Side-chain substitutions in an antibody Fv directed at a flavodoxin domain-containing protein

The target is a flavodoxin domain-containing protein from Bacillaceae: MSCLVILQSNTGNTRTFLEFLSKNSEQDLHVCEDFNCPPLSSFESIAFGTYTWGNGKIPSEIKQFVIDHHKELKDKKVLIFGSGSTIYPRFCGAVDGLLKICSDSKANIIRTVKFEQRFDESERDETDLYYLIDSIKHWSRPSTI

The starting Fv, numbered sequentially along each chain, is: VH: QVQLQQPGTDLVKPGASVKLSCKASGYNIASYPVHWVKQRPGQGLEWIGNILAGLGNINQNEKFKNKATLTVDKSSSTAYMHLSSLTSEDSAVYYCAIENHFLDYWGQGTTLTVSS VL: DIVMTQSQKFMSTSVGDRVSVTCKASQNVENDLAWYQQKPGQSPKALIYSAVIRDSGVPDRFTGSGSGTDFTLTISDVQSEDLTEYFCEQDDSLPFTFGGGTKLEIK

Folding the sequences together gives this model.
């Protein structure tokens, strides 16, 4: 069994979270970046990784993928992560946008993760990092235990 | 809860100006675009423009660029649309709306009547 | 400007029926289409965004479909409160533009 990660990363910033996600996941990650992914029905746990346009918009490819597969998201354990910049009015607005679409698609949202440019666990509050790791373990754990 | 409060009616004479207000609560009005929409019977809904005060961005339908001026007062959490040189063609219901990812929160609208 | 056309200004239906409201864009707007409901004397209420995603709290009987230029709002099991007006809107390109509206009436 594995977890599916659907990633749209422009400068590599969003990708920097993958090592941390893999390290703290209870299952292997299948990373899909070309949007020709395995059937979502084969996975209980799905993560979306995105970057944010300056106007807070979701990049077009990952947005289209989520819309096209919205019916398959029902009851899936979903984690959403993304990079952004605090110089813009809506920090990581693409994460919030995907959160809305996934929630309206009746996904089971486990956690959202926002970070400035590159993910760096050493810059995060220790209590927040503890809960983030716990969320990743819960997200990645098979539901039949 | 996000709420947008607009005055219900305004009656003005041709040639005058009016400043329509849209007060936001439960929400930081400067972080999300505020849109203005005109509705007349027979012409449906027309997009006037939007303002994202946090970035200083204003986009406006070319049709309204010399008619409408959009501003936001961050301290009172109120968006304004100033309409100038009013004619009977400006008689309409004017809505404000907040864009989170589409126009998901609408004010109740102000009915503007321009009449002699 | 992108012209949004709702070819049927009025449509007759009955409670319990299935009805489809159409909307056509003059050029490709991808999935950047929303549907709004408007009751007399009220502001528009959001129903569907991104052509196919039902907004939170909208009943399951409302379904959006289509992409590109041809879009449909389908109401299954029509209720009496659904007999009102529906607008499409594109938000792909400035200026944003609305369809002319379709009023559902009792047959």
């Amino acid at each position: 069994m594995s977890c599916l990660v659907i990633l749209q990363s422009n400068t590599g910033n969003t990708r920097t979270f993958l090592e941390f996600l893999s390290k703290n996941s209870e299952q292997d990650l299948h990373v899909c970046e070309d949007f020709n992914c395995p059937p979502l029905s084969s996975f209980e746990s799905i993560a979306f990784g995105t970057y944010t346009w300056g106007n807070g918009k979701i990049p077009s490819e990952i947005k289209q993928f989520v819309i096209d597969h919205h019916k398959e998201l029902k009851d899936k354990k979903v984690l959403i992560f993304g990079s952004g910049s605090t110089i813009y009015p809506r920090f990581c607005g693409a994460v919030d946008g995907l959160l809305k679409i996934c929630s309206d698609s009746k996904a089971n949202i486990i956690r959202t993760v926002k970070f400035e440019q590159r993910f760096d666990e050493s810059e995060r509050d220790e209590t927040d990092l503890y809960y983030l790791i716990d969320s990743i373990k819960h997200w990645s754990r098979p539901s039949t235990i | 809860q996000v709420q947008l409060q607009q005055p219900g009616t305004d009656l003005v004479k041709p040639g005058a100006s009016v400043k329509l207000s849209c007060k936001a609560s439960g929400y930081n009005i400067a972080s999300y675009p505020v849109h203005w929409v005109k509705q007349r019977p027979g012409q449906g809904l027309e997009w006037i423009g939007n303002i994202l005060a946090g970035l200083g961005n204003i986009n406006q339908n070319e049709k309204f660029k010399n008619k409408a001026t959009l501003t936001v007062d961050k301290s009172s959490s109120t968006a304004y649309m100033h309409l100038s040189s009013l004619t009977s063609e400006d008689s309409a219901v004017y809505y404000c709306a907040i864009e989170n990812h589409f126009l998901d929160y609408w004010g109740q609208g102000t009915t503007l009547t321009v009449s002699s | 400007d992108i012209v949004m056309t709702q070819s049927q200004k009025f449509m007759s239906t009955s409670v319990g029926d299935r009805v489809s409201v159409t909307c056509k864009a003059s050029q490709n707007v991808e999935n950047d289409l929303a549907w709004y409901q408007q009751k007399p004397g009220q502001s528009p209420k959001a129903l569907i965004y991104s052509a196919v995603i039902r907004d939170s709290g909208v009943p399951d009987r409302f379904t959006g479909s289509g992409s590109g230029t041809d879009f449909t709002l389908t109401i299954s099991d029509v209720q009496s409160e659904d007999l009102t007006e529906y607008f499409c809107e594109q938000d792909d390109s400035l200026p944003f533009t609305f369809g002319g509206g379709t009023k559902l009436e009792i047959k």

Every structure described, and every gain or loss in binding, is a computational estimate rather than a measurement.

The first candidate combines VH S31D and G54N with VL V52I. VH Ser31 grazes target Pro89 and Arg90, VH Gly54 grazes the same proline, and VL Val52 rests against target His70. Predicted binding is far worse than that of the starting design, which is retained. No reliable pose emerges, so contacts cannot explain the loss.

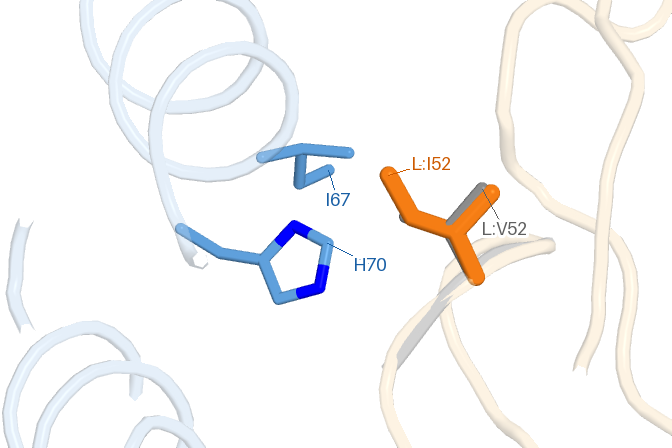
VL V52I beside target Ile67 and His70, with the old side chain gray, the new one orange and target residues blue. Dashes in these pictures mark polar contacts in a single prediction; a bond that most other predictions lack is treated as absent in the text.

The next candidate carries VL R54Q and D55N. VL Arg54 brushes target Asp104, while VL Asp55 lies near that acid and forms a salt bridge with target Lys100. The variant is predicted to bind more tightly and becomes the best design so far. VL Asn55 hydrogen-bonds to target Lys100, VL Gln54 skims target Asp104 and Lys106, and VH His101 gains contact with target Ile58. The neutral asparagine plausibly relieves repulsion between the acids while still engaging the lysine, although neither substitution is tested alone.

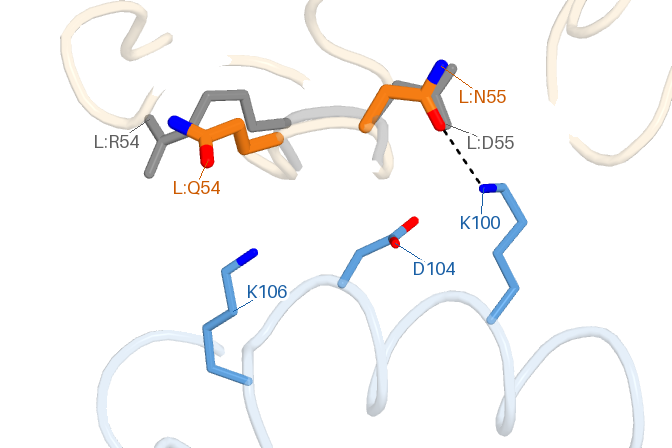
VL D55N and R54Q with target Lys100, Asp104 and Lys106.

Here VH S31D and Y32R are examined with VL D32F. VH Ser31 now hydrogen-bonds to the backbone of target Pro89, VH Tyr32 lies against target Arg90, and VL Asp32 pairs with target Lys63. Modelled binding is greatly diminished, and no dependable pose is found. Placing one arginine beside another and removing a salt bridge could both contribute.

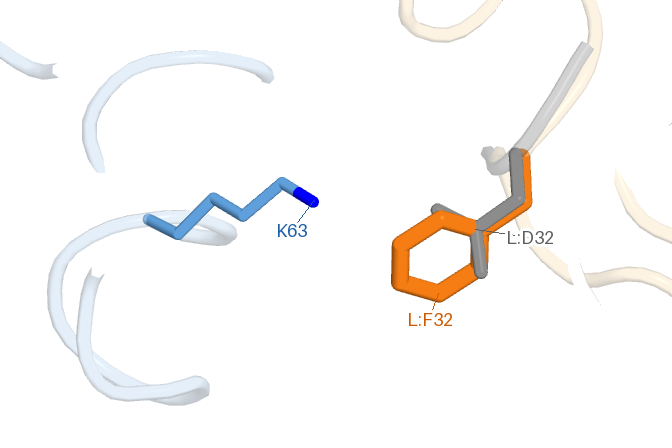
VL D32F, laid onto the earlier design's pose, beside target Lys63.

VL Y49E, V52I and N55L follow. VL Tyr49 contacts target Lys100, Ile101 and Asp104, hydrogen-bonding to the last; VL Val52 meets target His70, and VL Asn55 bonds to target Lys100. Computed binding is far worse than that of the best design so far. The pose is uncertain, but glutamate would sacrifice aromatic packing and bring negative charge near target Asp104, and a leucine side chain cannot hydrogen-bond.

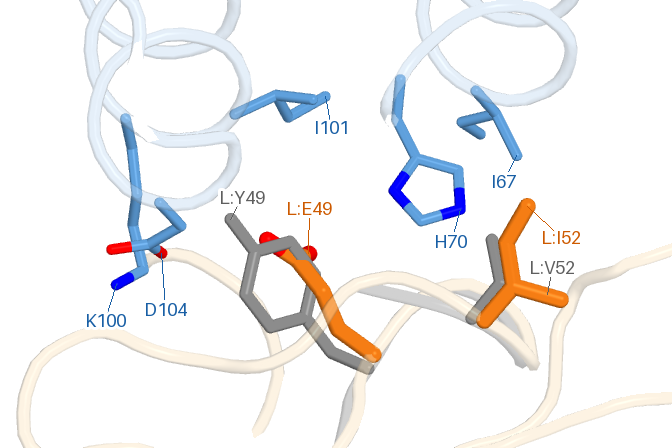
VL Y49E and V52I, laid onto the earlier design's pose, with target His70, Lys100, Ile101 and Asp104.

Another candidate joins VH A30Q to VL Y49F and I53Q. VH Ala30 lightly contacts target Pro89, VL Tyr49 bonds to target Asp104, and VL Ile53 sits against target His70 and Ile101. This variant is expected to bind much less tightly and cannot be placed with confidence. Loss of the tyrosine hydroxyl, or a polar amide at a nonpolar contact, may be responsible.

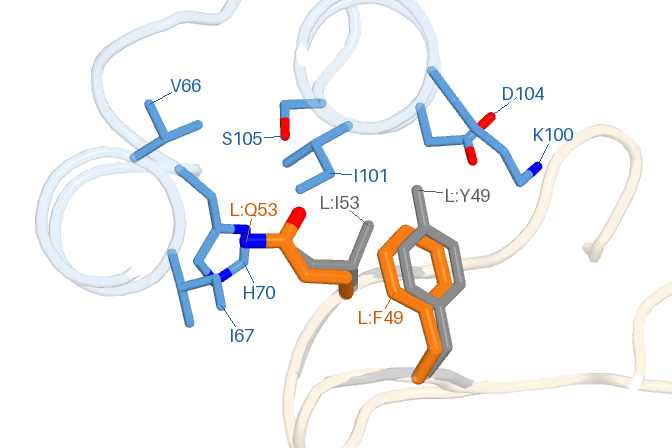
VL Y49F and I53Q, laid onto the earlier design's pose, with target His70, Lys100, Ile101 and Asp104.

VH Y32F is next examined with VL Y49R and S56T. VH Tyr32 leans on target Arg90, while VL Tyr49 and the backbone of VL Ser56 both hydrogen-bond to target Asp104. Predicted binding falls steeply, leaving no trustworthy pose. Arginine may be a poor replacement for a flat, neutral ring beside target Lys100, though its effect is not isolated.

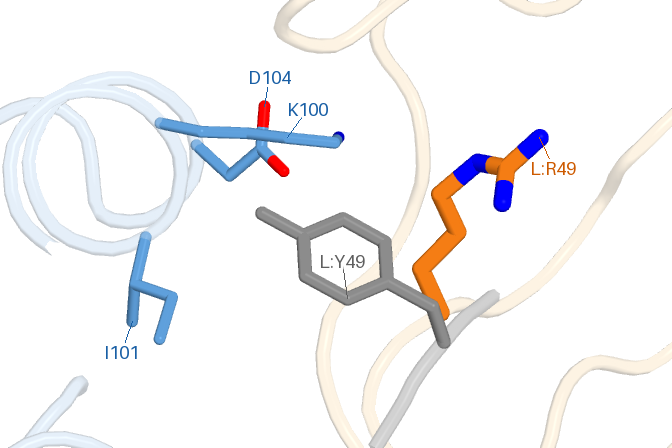
VL Y49R with target Lys100, Ile101 and Asp104.

The seventh candidate pairs VH F102Y with VL Q54H. VH Phe102 presses against target Lys100, and VL Gln54 just reaches target Asp104 and Lys106. Modelled binding is worse than that of the best design so far. VH Tyr102 keeps the packing and adds a hydrogen bond to the lysine, while VL His54 grazes only the aspartate. The contacts offer no clear explanation, although the new bond may not repay the cost of stripping water from the hydroxyl.

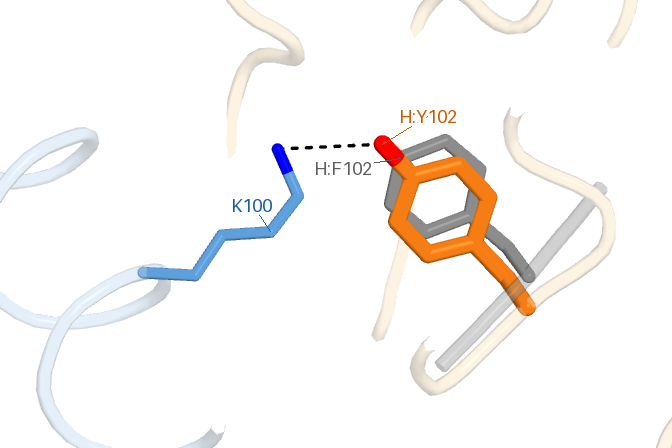
VH F102Y beside target Lys100.

VH D104M then accompanies VL N31D and I53V. VH Asp104 brushes target Lys100, VL Asn31 bonds to target Gln64 and contacts target Ile67, and VL Ile53 spans target His70 and Ile101. The variant is predicted to bind less tightly. VL Asp31 keeps only the hydrogen bond, and VH Met104 has no stable partner. VL Val53 and Tyr49 both lose target Ile101, and VH His101 loses target Ile58, although VH Phe102 gains target Gly97 and Ile101. Thinner nonpolar packing is a likely cause.

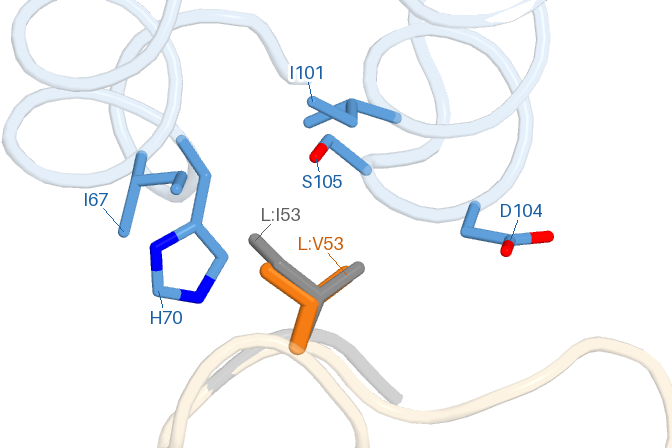
VL I53V with target Ile67, His70 and Ile101.

Here the substitutions are VH S31F and G54M with VL S50T. VH Ser31 bonds to the backbone of target Pro89, VH Gly54 skims that proline, and VL Ser50 abuts target Ile67. Computed binding is sharply diminished, with no reliable pose. All three replacements are larger, so crowding is possible, but there are no contacts to confirm it.

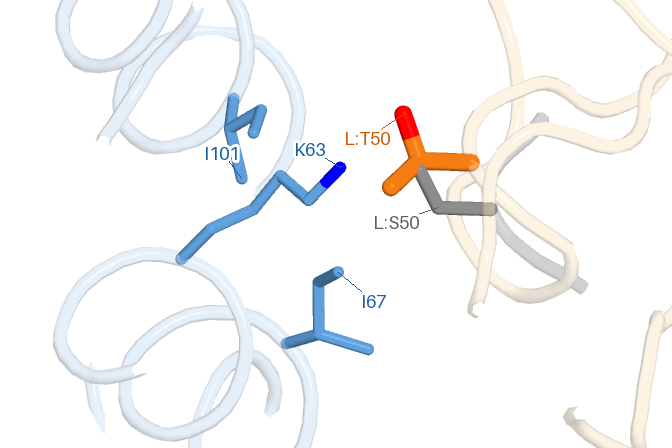
VL S50T with target Lys63, Ile67 and Ile101.

The tenth candidate carries VH A30I and G54S with VL I53L. Both original VH residues graze target Pro89, and VL Ile53 contacts target His70 and Ile101. Predicted binding is far worse than that of the best design so far. VL Leu53 keeps both partners, VH Ser54 settles against the proline, and VH Ile30 makes no lasting contact. These contacts do not account for the loss.

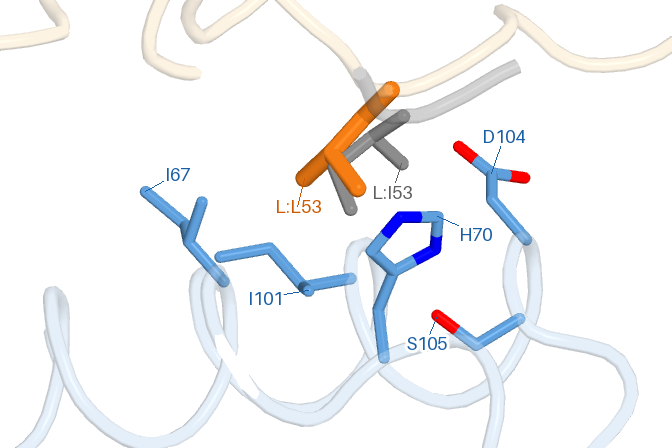
VL I53L with target Ile67, His70 and Ile101.

VH S31D and P33Y are then combined with VL E30K. VH Ser31 bonds to the backbone of target Pro89, whereas VH Pro33 and VL Glu30 have no steady partner on the target. The variant is expected to bind more tightly, and all three substitutions are carried forward. VH Asp31 rests on target Pro89, VH Tyr33 just reaches target Asn55, and VL Lys30 makes no stable contact. VH Asn100 gains hydrogen bonds to target Arg90, including through the backbone, and VH His101 trades target Ile58 for Lys100. The benefit may come partly from a repositioned CDR-H3. Because S31D also appears in earlier rejected candidates, those losses probably depend on the substitutions accompanying it.

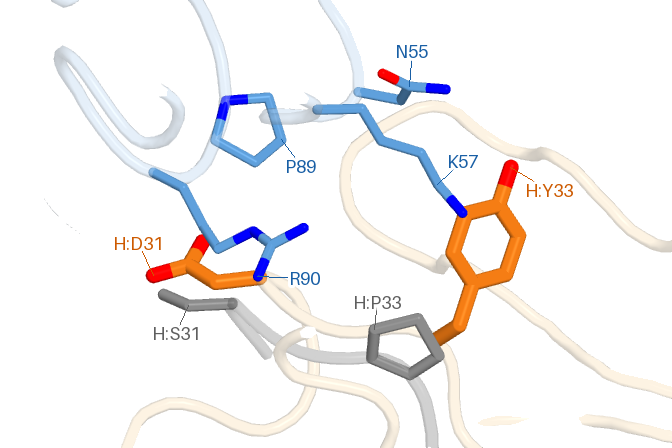
VH S31D and P33Y with target Asn55, Lys57, Pro89 and Arg90.

Next, VH D31N is examined with VL Y49Q and S50L. VH Asp31 contacts target Pro89, VL Tyr49 covers target Lys100, Ile101 and Asp104, and VL Ser50 meets target Ile67. Modelled binding is greatly reduced, and the pose is unresolved. Every candidate lacking VL Tyr49 shares this result, suggesting that both ring and hydroxyl matter.

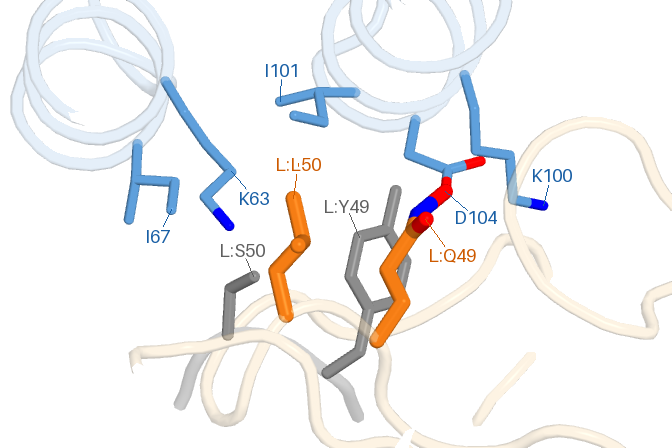
VL Y49Q and S50L with target Ile67, Lys100, Ile101 and Asp104.

A further candidate carries VH D31M, F102Y and D104E. VH Asp31 lies on target Pro89, and VH Phe102 on target Lys100, which VH Asp104 only brushes. Computed binding is far worse than that of the best design so far. VH Met31 contacts target Pro89 and Arg90, while the lysine gains a hydrogen bond from VH Tyr102 and a salt bridge from VH Glu104. However, VH Asn100 loses its backbone bond to target Arg90, and VH His101 returns from target Lys100 to Ile58. The added interactions may displace a more favorable loop arrangement.

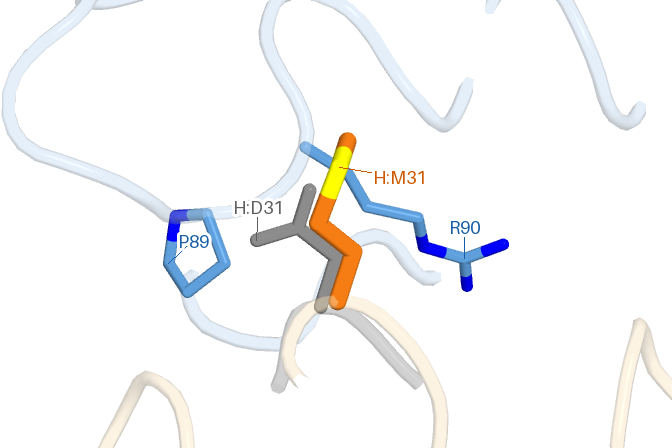
VH D31M with target Pro89 and Arg90.

VH V34M, N57E and I58L replace residues that make no steady contact with the target. The variant is predicted to bind more tightly and becomes the best design so far. The new side chains also lack stable target contacts, but VH Tyr33 now hydrogen-bonds to target Asn55 and lies against both it and target Lys57. An indirect adjustment of CDR-H1 and CDR-H2 seems likely, with no single substitution identifiable as its cause.

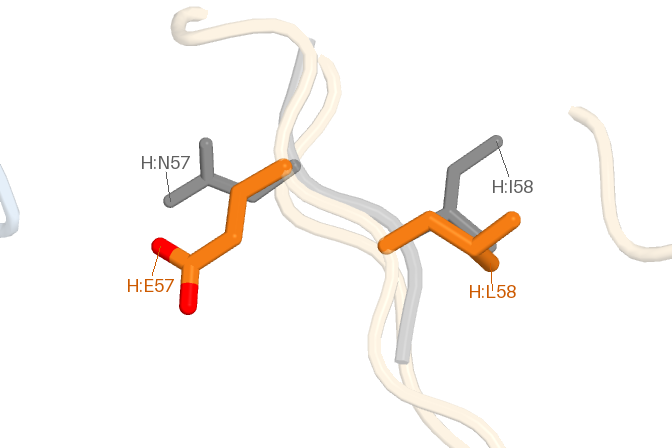
VH N57E and I58L, with no target residue close enough to be drawn.

Here VH G54I, L55F and F102Y are examined. VH Gly54 grazes target Pro89, VH Leu55 contacts target Asn55 and Pro89, and VH Phe102 meets target Lys100. Predicted binding is greatly diminished. VH Ile54 rests on the proline, VH Phe55 lies against target Gly54, Asn55 and Tyr88, and VH Tyr102 again bonds to the lysine. Meanwhile, VH Tyr33 and Leu52 lose their hold on target Asn55, perhaps because the bulkier loop disturbs the fit around it.

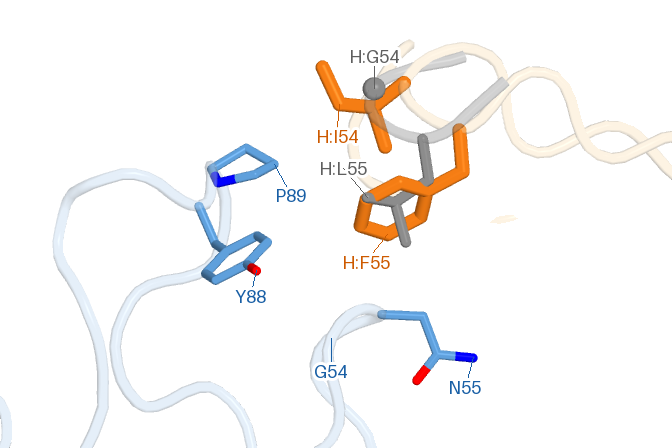
VH L55F and G54I with target Gly54, Asn55, Tyr88 and Pro89.

The best design overall carries VH S31D, P33Y, V34M, N57E and I58L with VL E30K, R54Q and D55N. Its interface is modelled with confidence, and it is predicted to bind far better than the starting design: VH: QVQLQQPGTDLVKPGASVKLSCKASGYNIADYYMHWVKQRPGQGLEWIGNILAGLGELNQNEKFKNKATLTVDKSSSTAYMHLSSLTSEDSAVYYCAIENHFLDYWGQGTTLTVSS VL: DIVMTQSQKFMSTSVGDRVSVTCKASQNVKNDLAWYQQKPGQSPKALIYSAVIQNSGVPDRFTGSGSGTDFTLTISDVQSEDLTEYFCEQDDSLPFTFGGGTKLEIK

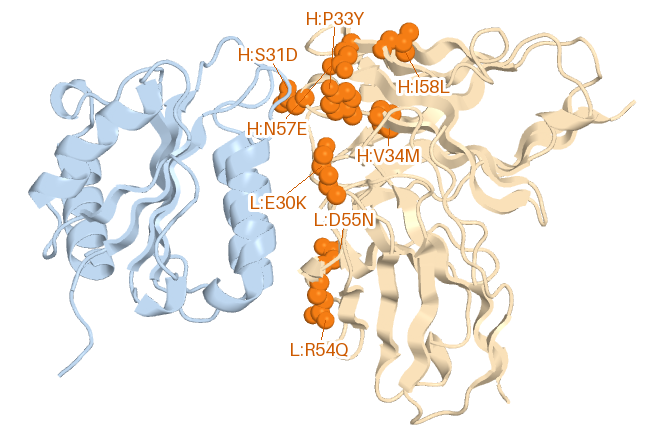
The final complex, with the target pale blue, the binder pale orange and side chains that differ from the start as orange spheres.

Against the target's helices, the predictions favor tyrosine at VL 49, with its ring on target Lys100 and a hydrogen bond to target Asp104. That lysine is also served by neutral VL Asn55 and the rings of VH His101 and Phe102. Branched, nonpolar VL Val52 and Ile53 suit target His70, while compact VL Ser50 and Asn31 cover target Ile67, the asparagine also bonding to target Gln64. Against the target's loops, they favor VH Asp31, Tyr32 and Asn100 around target Arg90, a hydrogen-bonding tyrosine at VH 33 with leucines at VH 52 and 55 around target Asn55, and acidic VH Glu99 opposite target Lys57.

The predictions disfavor candidates that replace VL Tyr49, Ser50, Val52 or Ile53, alter VH Tyr32, enlarge VH Gly54, add a hydroxyl to VH Phe102, or place an acid near target Asp104. Since substitutions always come in groups, these preferences remain inferences. Together they favor preserving the existing packing and adjusting the residues around it over simply adding contacts.